User: What is the target?

Expert: A GyrI-like domain-containing protein from Bacillus, possibly just one domain of it.

User: Where does the 68-residue minibinder sit on it? Here are the sequences.

Target: MEIQVVTLQPKKVVGIGWTGPYSELHHIPKLFDELAGREQDIQKRKGTSYICPFHDRKTDFTYYVTVEVEAFDRVPEGMVALDLPAQTYASTTFHGHAKDVQEAYVTVFRWMEEQGYKKDYHALSLEIYHEEDEDINRSEDERKFDLYVPLIK

Starting binder: SEAVERLKSIIKDAKEYLKDEYVELRLVRQIVEILIEDPSEEIKKLVKQLPDIVKRYKKFFKDYLKDN

Predicted starting complex, target first:
């Protein structure tokens, strides 16, 4: 697994989010379906990827399914607009069984510690799903996406 | 400490919800991150309160629970 340090420039994103306890993670796939049904309502979309910011908090979990936009002209009802700041990440492409995703995050965390990086617990992590991988990600148990773990040097 | 309190919260959640493998995997990831950052005896003792999880996910825990 190749892990790289990358700095992403600021992004404007529009989409839908969910906050809840870890016991209710089944809501997350529903966010993808909901956004897909409403994404044509989003103005000035850039590209075709889904950008999914999230953070793990002590008592709950927040996950967003969004698309990048050039500007926040008209945010559809029930959607949110996020300004993602410039941020440095440890990043890799995950391709494998959905049950192996958390082990990939442990591997990235371990690598960061070995390199002397610390995870930035005040920044959002990102998962980015690309259009060319849609067939893989529609399957029952195979996933392919780029993951981004925020770091402090 | 913040690590001890965070871990106690994770342990409570793990005991209350044991039937969803994806929930367990996410909790295990968080526990392992805490162990790597703070390998104190207090943290190791708390993790050992979940022996079935430690055994089931032994690959994640590797040698992090060894005494120093």
């Amino acid at each position: 697994m190749e892990i790289q340090v990358v700095t992403l420039q600021p992004k404007k994103v529009v989409g839908i989010g969910w906050t809840g306890p870890y016991s209710e993670l089944h809501h997350i796939p529903k966010l993808f379906d909901e956004l897909a049904g409403r994404e044509q309502d989003i103005q000035k979309r850039k590209g075709t990827s889904y950008i999914c910011p999230f953070h793990d908090r002590k008592t709950d979990f927040t996950y967003y399914v969004t698309v990048e936009v050039e500007a926040f002209d008209r945010v559809p009802e029930g959607m949110v607009a996020l300004d993602l700041p410039a941020q440095t990440y440890a990043s890799t492409t995950f391709h494998g069984h959905a049950k192996d995703v958390q082990e990939a995050y442990v591997t990235v965390f371990r690598w960061m510690e070995e390199q002397g990086y610390k995870k930035d617990y005040h920044a959002l992590s990102l998962e980015i799903y690309h259009e060319e991988d849609e067939d893989i990600n529609r399957s029952e148990d195979e996933r392919k996406f780029d993951l981004y773990v925020p770091l402090i040097k | 400490s913040e690590a001890v309190e965070r871990l106690k919260s994770i342990i409570k959640d793990a005991k209350e919800y044991l039937k969803d493998e994806y929930v367990e995997l996410r909790l295990v990831r968080q526990i392992v991150e805490i162990l790597i950052e703070d390998p104190s005896e207090e943290i190791k003792k708390l993790v050992k309160q979940l022996p079935d999880i430690v055994k089931r996910y032994k690959k994640f825990f590797k040698d992090y629970l060894k005494d120093n």

Expert: Mainly, its second helix lies against the target helix bearing K99, Q102, V106 and F109, and reaches target Y22, L25 and D56. All structures and binding changes here are computed, not measured in the lab.

User: The first trial is Y17M+V23L+V32I. Binder Y17 touches target S23, V23 touches target L25, and V32 grazes target V106. Would the variant bind weaker than the start, or stronger?

Expert: Weaker, the predictions say, so the start remains the running best. M17 has no steady contact, L23 adds target S23, and I32 rests on V106. Binder F60 loses V106, perhaps crowded out, but no substitution can be singled out.

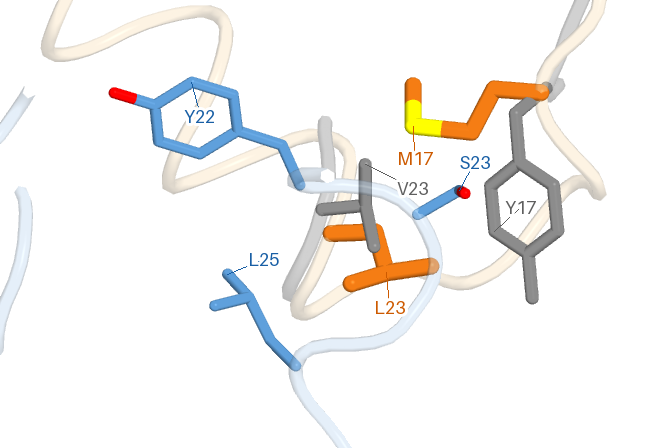
V23L and Y17M near target Y22, S23 and L25, with old side chains gray, new ones orange and target residues blue. These views use one predicted model apiece and draw its polar contacts as dashes; the description keeps to bonds found in a majority of the models.

User: Binder E33 lies on target F109 and salt-bridges target K119. Would E33I tighten or loosen the grip?

Expert: Loosen it, as modelled. I33 keeps F109 but cannot pair with K119, suggesting this position needs a polar partner as well as packing.

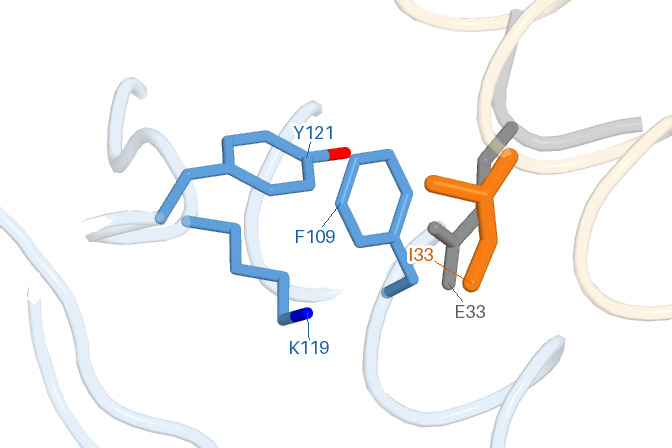
E33I with target F109, K119 and Y121.

User: Binder L25 nestles against target K99 and Q102. Does L25Y bind less well than the running best?

Expert: Yes, far less well in the prediction. Y25 keeps both contacts, but binder Y22 loses target A98 and K99, and binder F60 loses target V106. The ring probably displaces its neighbors.

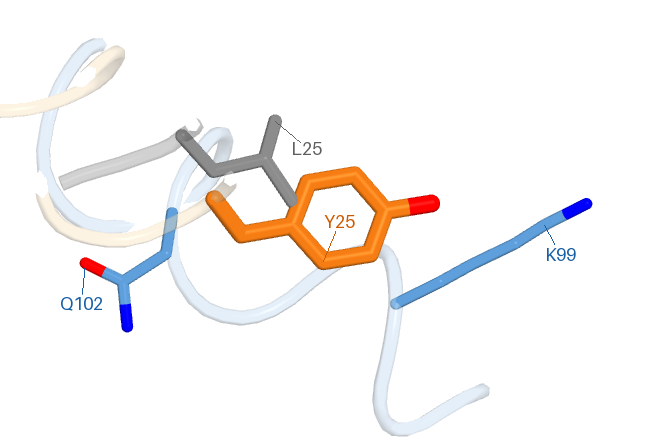
L25Y with target K99 and Q102.

User: Binder Y17 touches target S23 from a loop. Which direction does binding move with Y17L alone?

Expert: Predicted binding stays flat, so Y17 remains. Leucine also reaches S23, so the ring seems dispensable.

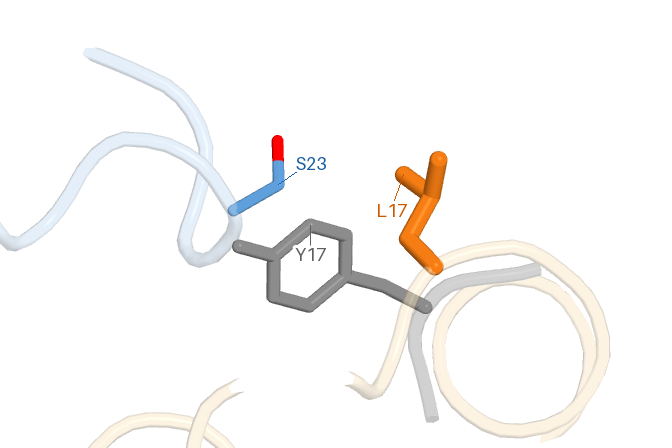
Y17L with target S23.

User: Binder R6 brushes target K58 and Y121, while E21 salt-bridges target K99. Could R6L+E21P weaken the interaction?

Expert: Yes, it is predicted to. L6 meets K58, but P21 has no steady contact. The lost charge pair may be responsible, though neither substitution is tried alone.

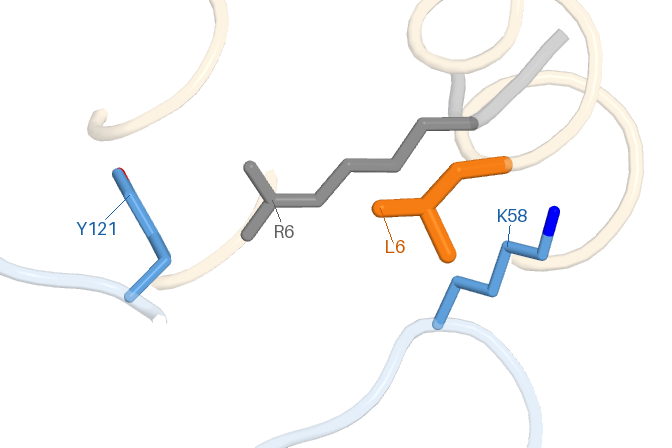
R6L with target K58 and Y121.

User: Binder L25 contacts target K99 and Q102, and V32 skims target V106. Does L25Y+V32I reduce affinity?

Expert: Yes, predicted affinity falls sharply, and no reliable bound arrangement emerges. L25Y is very costly by itself, and V32I evidently does not rescue it.

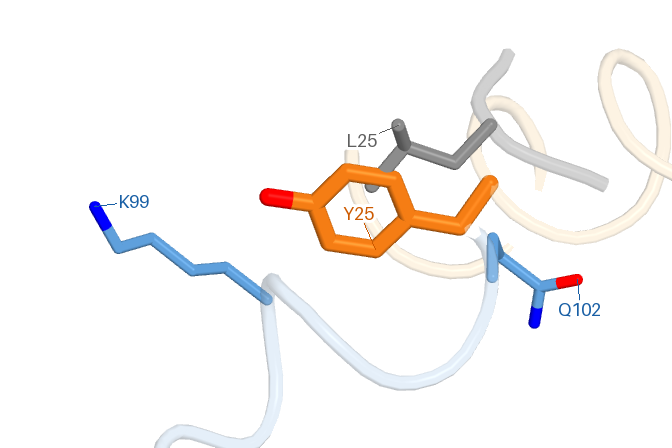
L25Y with target K99 and Q102.

User: Besides L25 on target K99 and Q102, binder K59 salt-bridges target E103, and F60 covers target E103 and V106. Would L25N+K59Y+F60Y bind weaker or stronger?

Expert: Weaker, by prediction. N25 hydrogen-bonds to K99's backbone, Y60 to E103's, and both tyrosine backbones to target R110. These bonds may not repay the loss of leucine packing and the salt bridge.

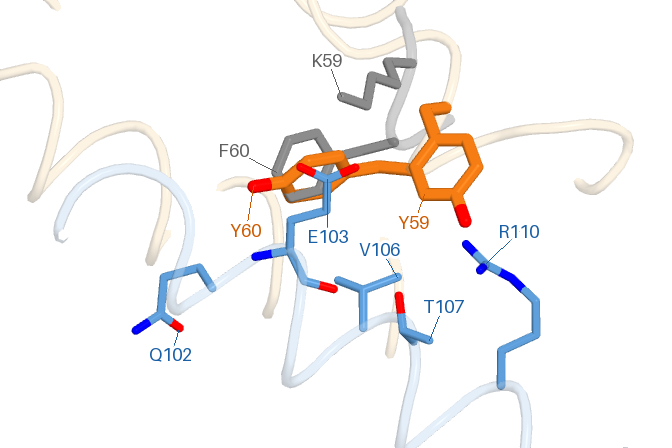
F60Y and K59Y with target Q102, E103, V106 and R110.

User: Binder V32 only just reaches target V106. Would V32E tighten or loosen the grip?

Expert: It is expected to loosen it greatly, and the binder cannot be placed with confidence. A carboxylate beside nonpolar V106 would probably shed water without gaining a partner.

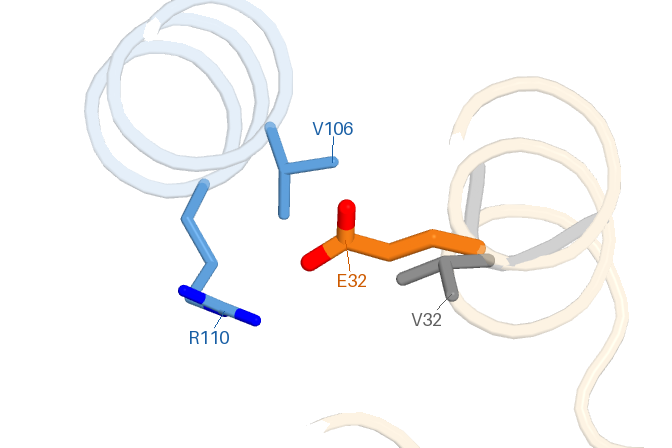
V32E, laid onto the earlier design's pose, with target V106 and R110.

User: Binder I36 rests on target F109 and E113, and F60 on target E103 and V106. Does I36Q+F60K bind less well?

Expert: Yes, much less well as computed, with no dependable placement. Both substitutions make hydrophobic contacts polar, a likely cause, though their shares are unknown.

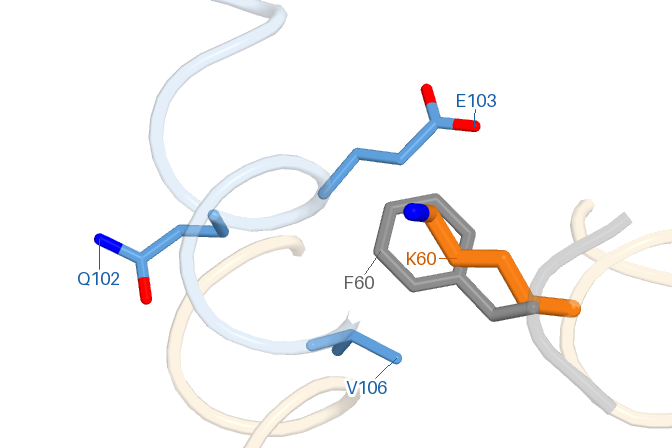
F60K, laid onto the earlier design's pose, with target Q102, E103 and V106.

User: Binder F60 covers target E103 and V106, and Y64 hydrogen-bonds to target R110. Which way does binding move with F60L+Y64W?

Expert: Nowhere much, as modelled, so neither is kept. L60 preserves both contacts, suggesting a nonpolar side chain suffices. W64 loses R110, but binder D63 forms a salt bridge there, possibly compensating.

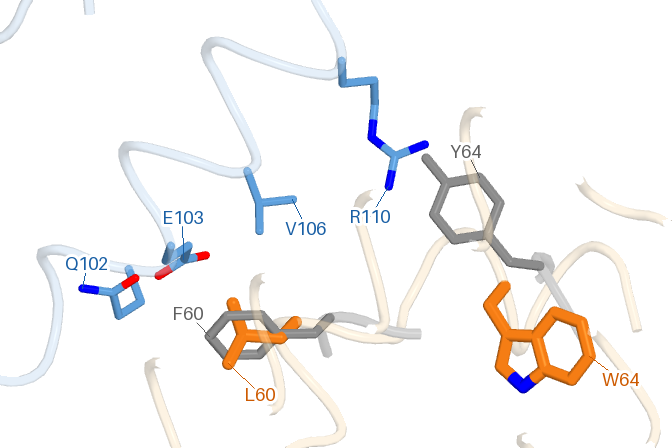
F60L and Y64W with target Q102, E103, V106 and R110.

User: Binder S9 grazes target K58. R26 salt-bridges target D56 and touches target L25, F61 and Q102. Could S9W+R26Y weaken the interaction?

Expert: Unlikely; predicted binding stays similar, and the start stands. W9 lies on target K58 and T59. Y26 keeps arginine's neighbors and adds target Y22, while binder R6 takes over the D56 salt bridge, perhaps balancing the loss.

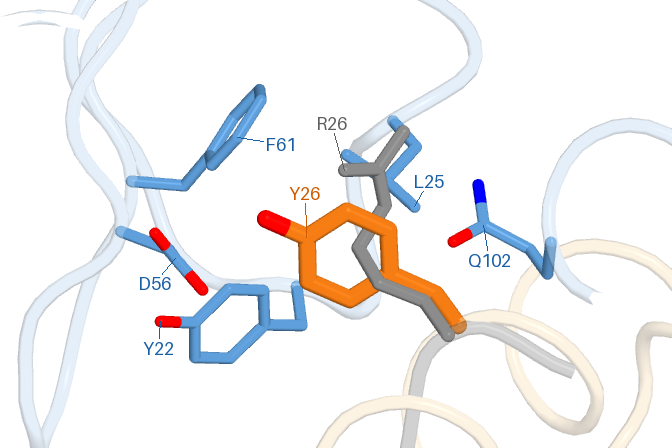
R26Y with target Y22, L25, D56, F61 and Q102.

User: Binder S9 skims target K58, I10 has no steady contact, and Y17 touches target S23. Does S9A+I10L+Y17N reduce affinity?

Expert: No, predicted affinity increases, making this the running best. A9 still skims K58, and neither L10 nor N17 holds a contact. Binder V23 gains target S23 and F60 gains target Q102. Alanine and leucine favor helices and might improve the seating, but the contacts identify no single cause.

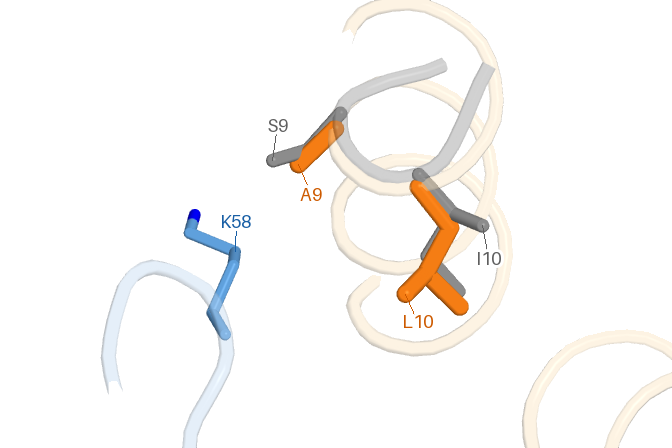
S9A and I10L with target K58.

User: Binder D13 brushes target Y22. R26 pairs with target D56 and touches target Y22, L25, F61 and Q102. E37 meets target F109 and Y121, near E113. Would D13E+R26L+E37V bind weaker or stronger?

Expert: Roughly equal in the prediction, so none is kept. E13 makes only glancing contacts, L26 loses D56 and L25, and V37 retains only F109. Relief from E113's like charge may offset those losses.

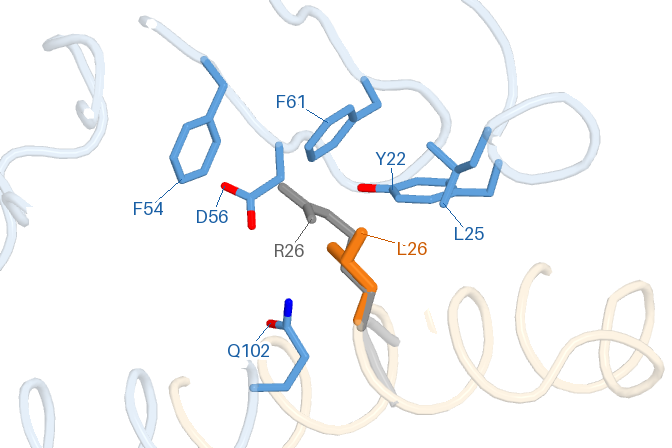
R26L with target Y22, L25, D56, F61 and Q102.

User: Binder Q30 hydrogen-bonds to target Y22 and lies against it and target D56. Would Q30L tighten or loosen the grip?

Expert: Tighten it, as computed, and L30 joins the running best. It gives up the hydrogen bond but touches both residues. The tyrosine ring apparently prefers a hydrophobic neighbor.

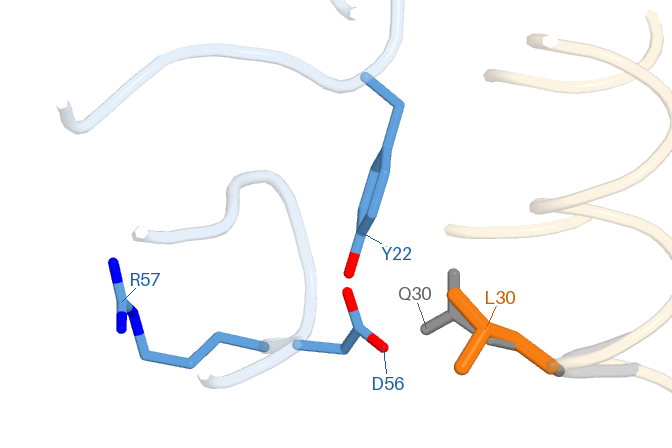
Q30L with target Y22, D56 and R57.

User: Binder E33 still contacts target F109 and pairs with target K119. Does E33Q bind less well?

Expert: No, about as well by prediction, so E33 stays. Q33 keeps F109 and trades the salt bridge for a hydrogen bond to target Y121. Isoleucine can make neither, so polarity seems to matter more than charge.

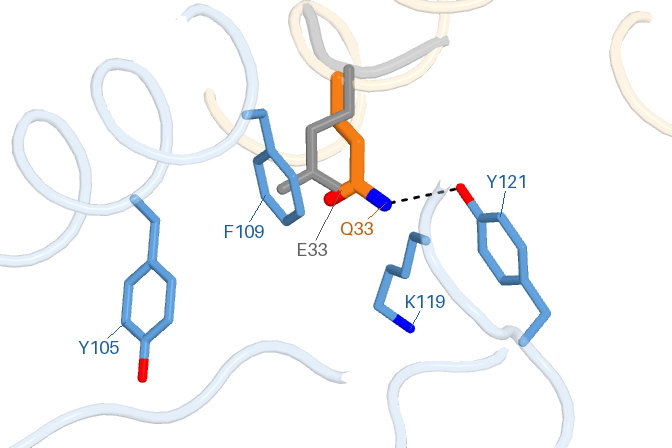
E33Q with target F109, K119 and Y121.

User: Binder D13 grazes target Y22 and T59, and V54 has no steady target contact. Which direction does binding move with D13Q+V54I?

Expert: Upward, the predictions say, and both enter the running best. Q13 hydrogen-bonds to target K58's backbone, while I54 stays off the interface. The longer, hydrogen-donating amide is a plausible cause, but I54 could help within the binder.

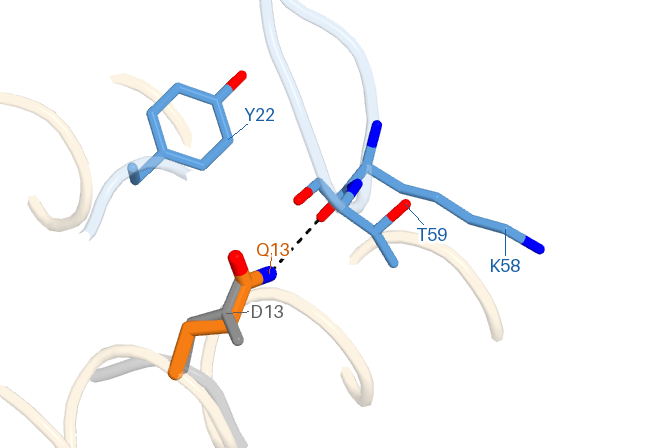
D13Q with target Y22, K58 and T59.

User: Binder L10 brushes target Y22 and K58, L27 rests on target Y22, and K59 pairs with target E103. Could L10Y+L27F+K59N weaken the interaction?

Expert: Unlikely; modelled binding is similar, and none carries forward. Y10 lies on target R57 and K58, hydrogen-bonding to R57's backbone. F27 keeps Y22, while N59 hardly reaches E103. Gains and losses may cancel.

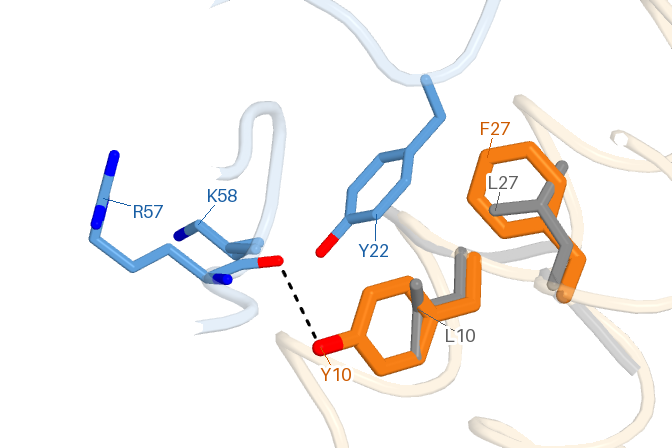
L10Y and L27F with target Y22, R57 and K58.

User: Binder L25 sits on target K99 and Q102. R29 salt-bridges target D56, hydrogen-bonds to Q102 and touches target Y105 and V106, near K119. Does L25D+R29E reduce affinity?

Expert: Yes, predicted affinity drops steeply, with no trustworthy complex. E29 would presumably repel D56, and D25 would replace hydrophobic packing with charge. Either could be responsible, despite the target lysines nearby.

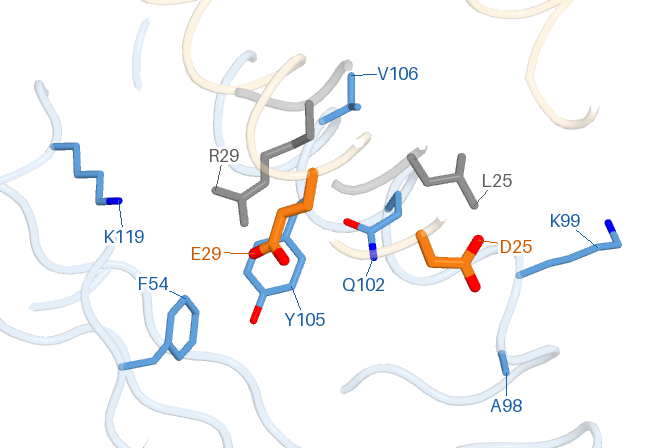
R29E and L25D with target K99, Q102, Y105, V106 and K119.

User: Binder K59 salt-bridges target E103. Would K59R bind weaker or stronger than the running best?

Expert: Probably neither, as computed, so K59 stays. Arginine keeps the salt bridge, suggesting either positive side chain serves.

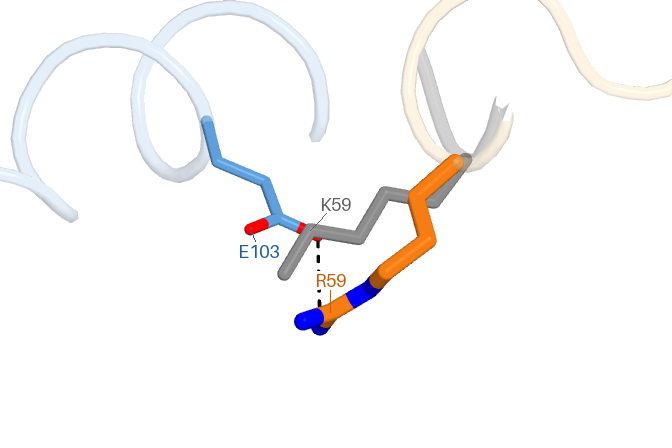
K59R with target E103.

User: Which design is best overall?

Expert: The one carrying S9A+I10L+D13Q+Y17N+Q30L+V54I. It is predicted to bind far better than the start, with a confidently modelled interface.

Final binder: SEAVERLKALIKQAKENLKDEYVELRLVRLIVEILIEDPSEEIKKLVKQLPDIIKRYKKFFKDYLKDN

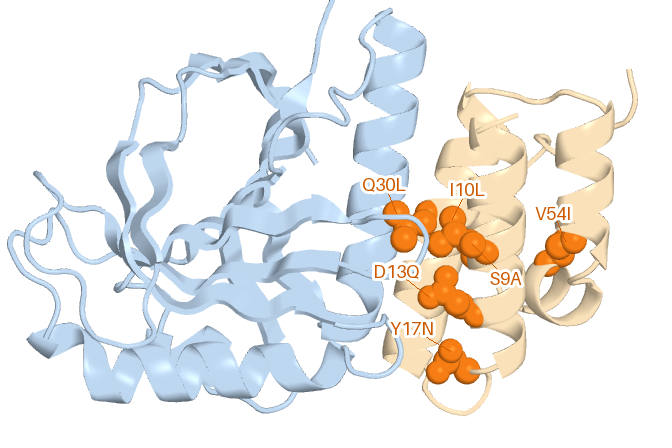
The final complex, with the target pale blue, the binder pale orange and side chains that differ from the start as orange spheres.

User: What does this target want from a binder?

Expert: The predictions favor a helix with compact hydrophobic side chains: binder L25 against target K99 and Q102, L30 against target Y22, and V32 beside target V106. Binder I36 on target F109, and phenylalanine or leucine at binder 60 on V106, appear to extend that surface, though the evidence comes from combined substitutions.

Around it, they favor glutamate or glutamine at binder 33, reaching target K119 or Y121. The best design also pairs binder R29 with target D56, E21 with target K99, and Q13 with target K58's backbone, though none of these is tested alone. Binder positions 17, 26 and 59 seem more forgiving.

The predictions disfavor tyrosine at binder 25, glutamate at 32 and isoleucine at 33, as well as making 36 and 60 polar together or 25 and 29 acidic together. Extra contacts do not guarantee better predicted binding; matching each side chain's size and polarity to its neighbors seems to count for more.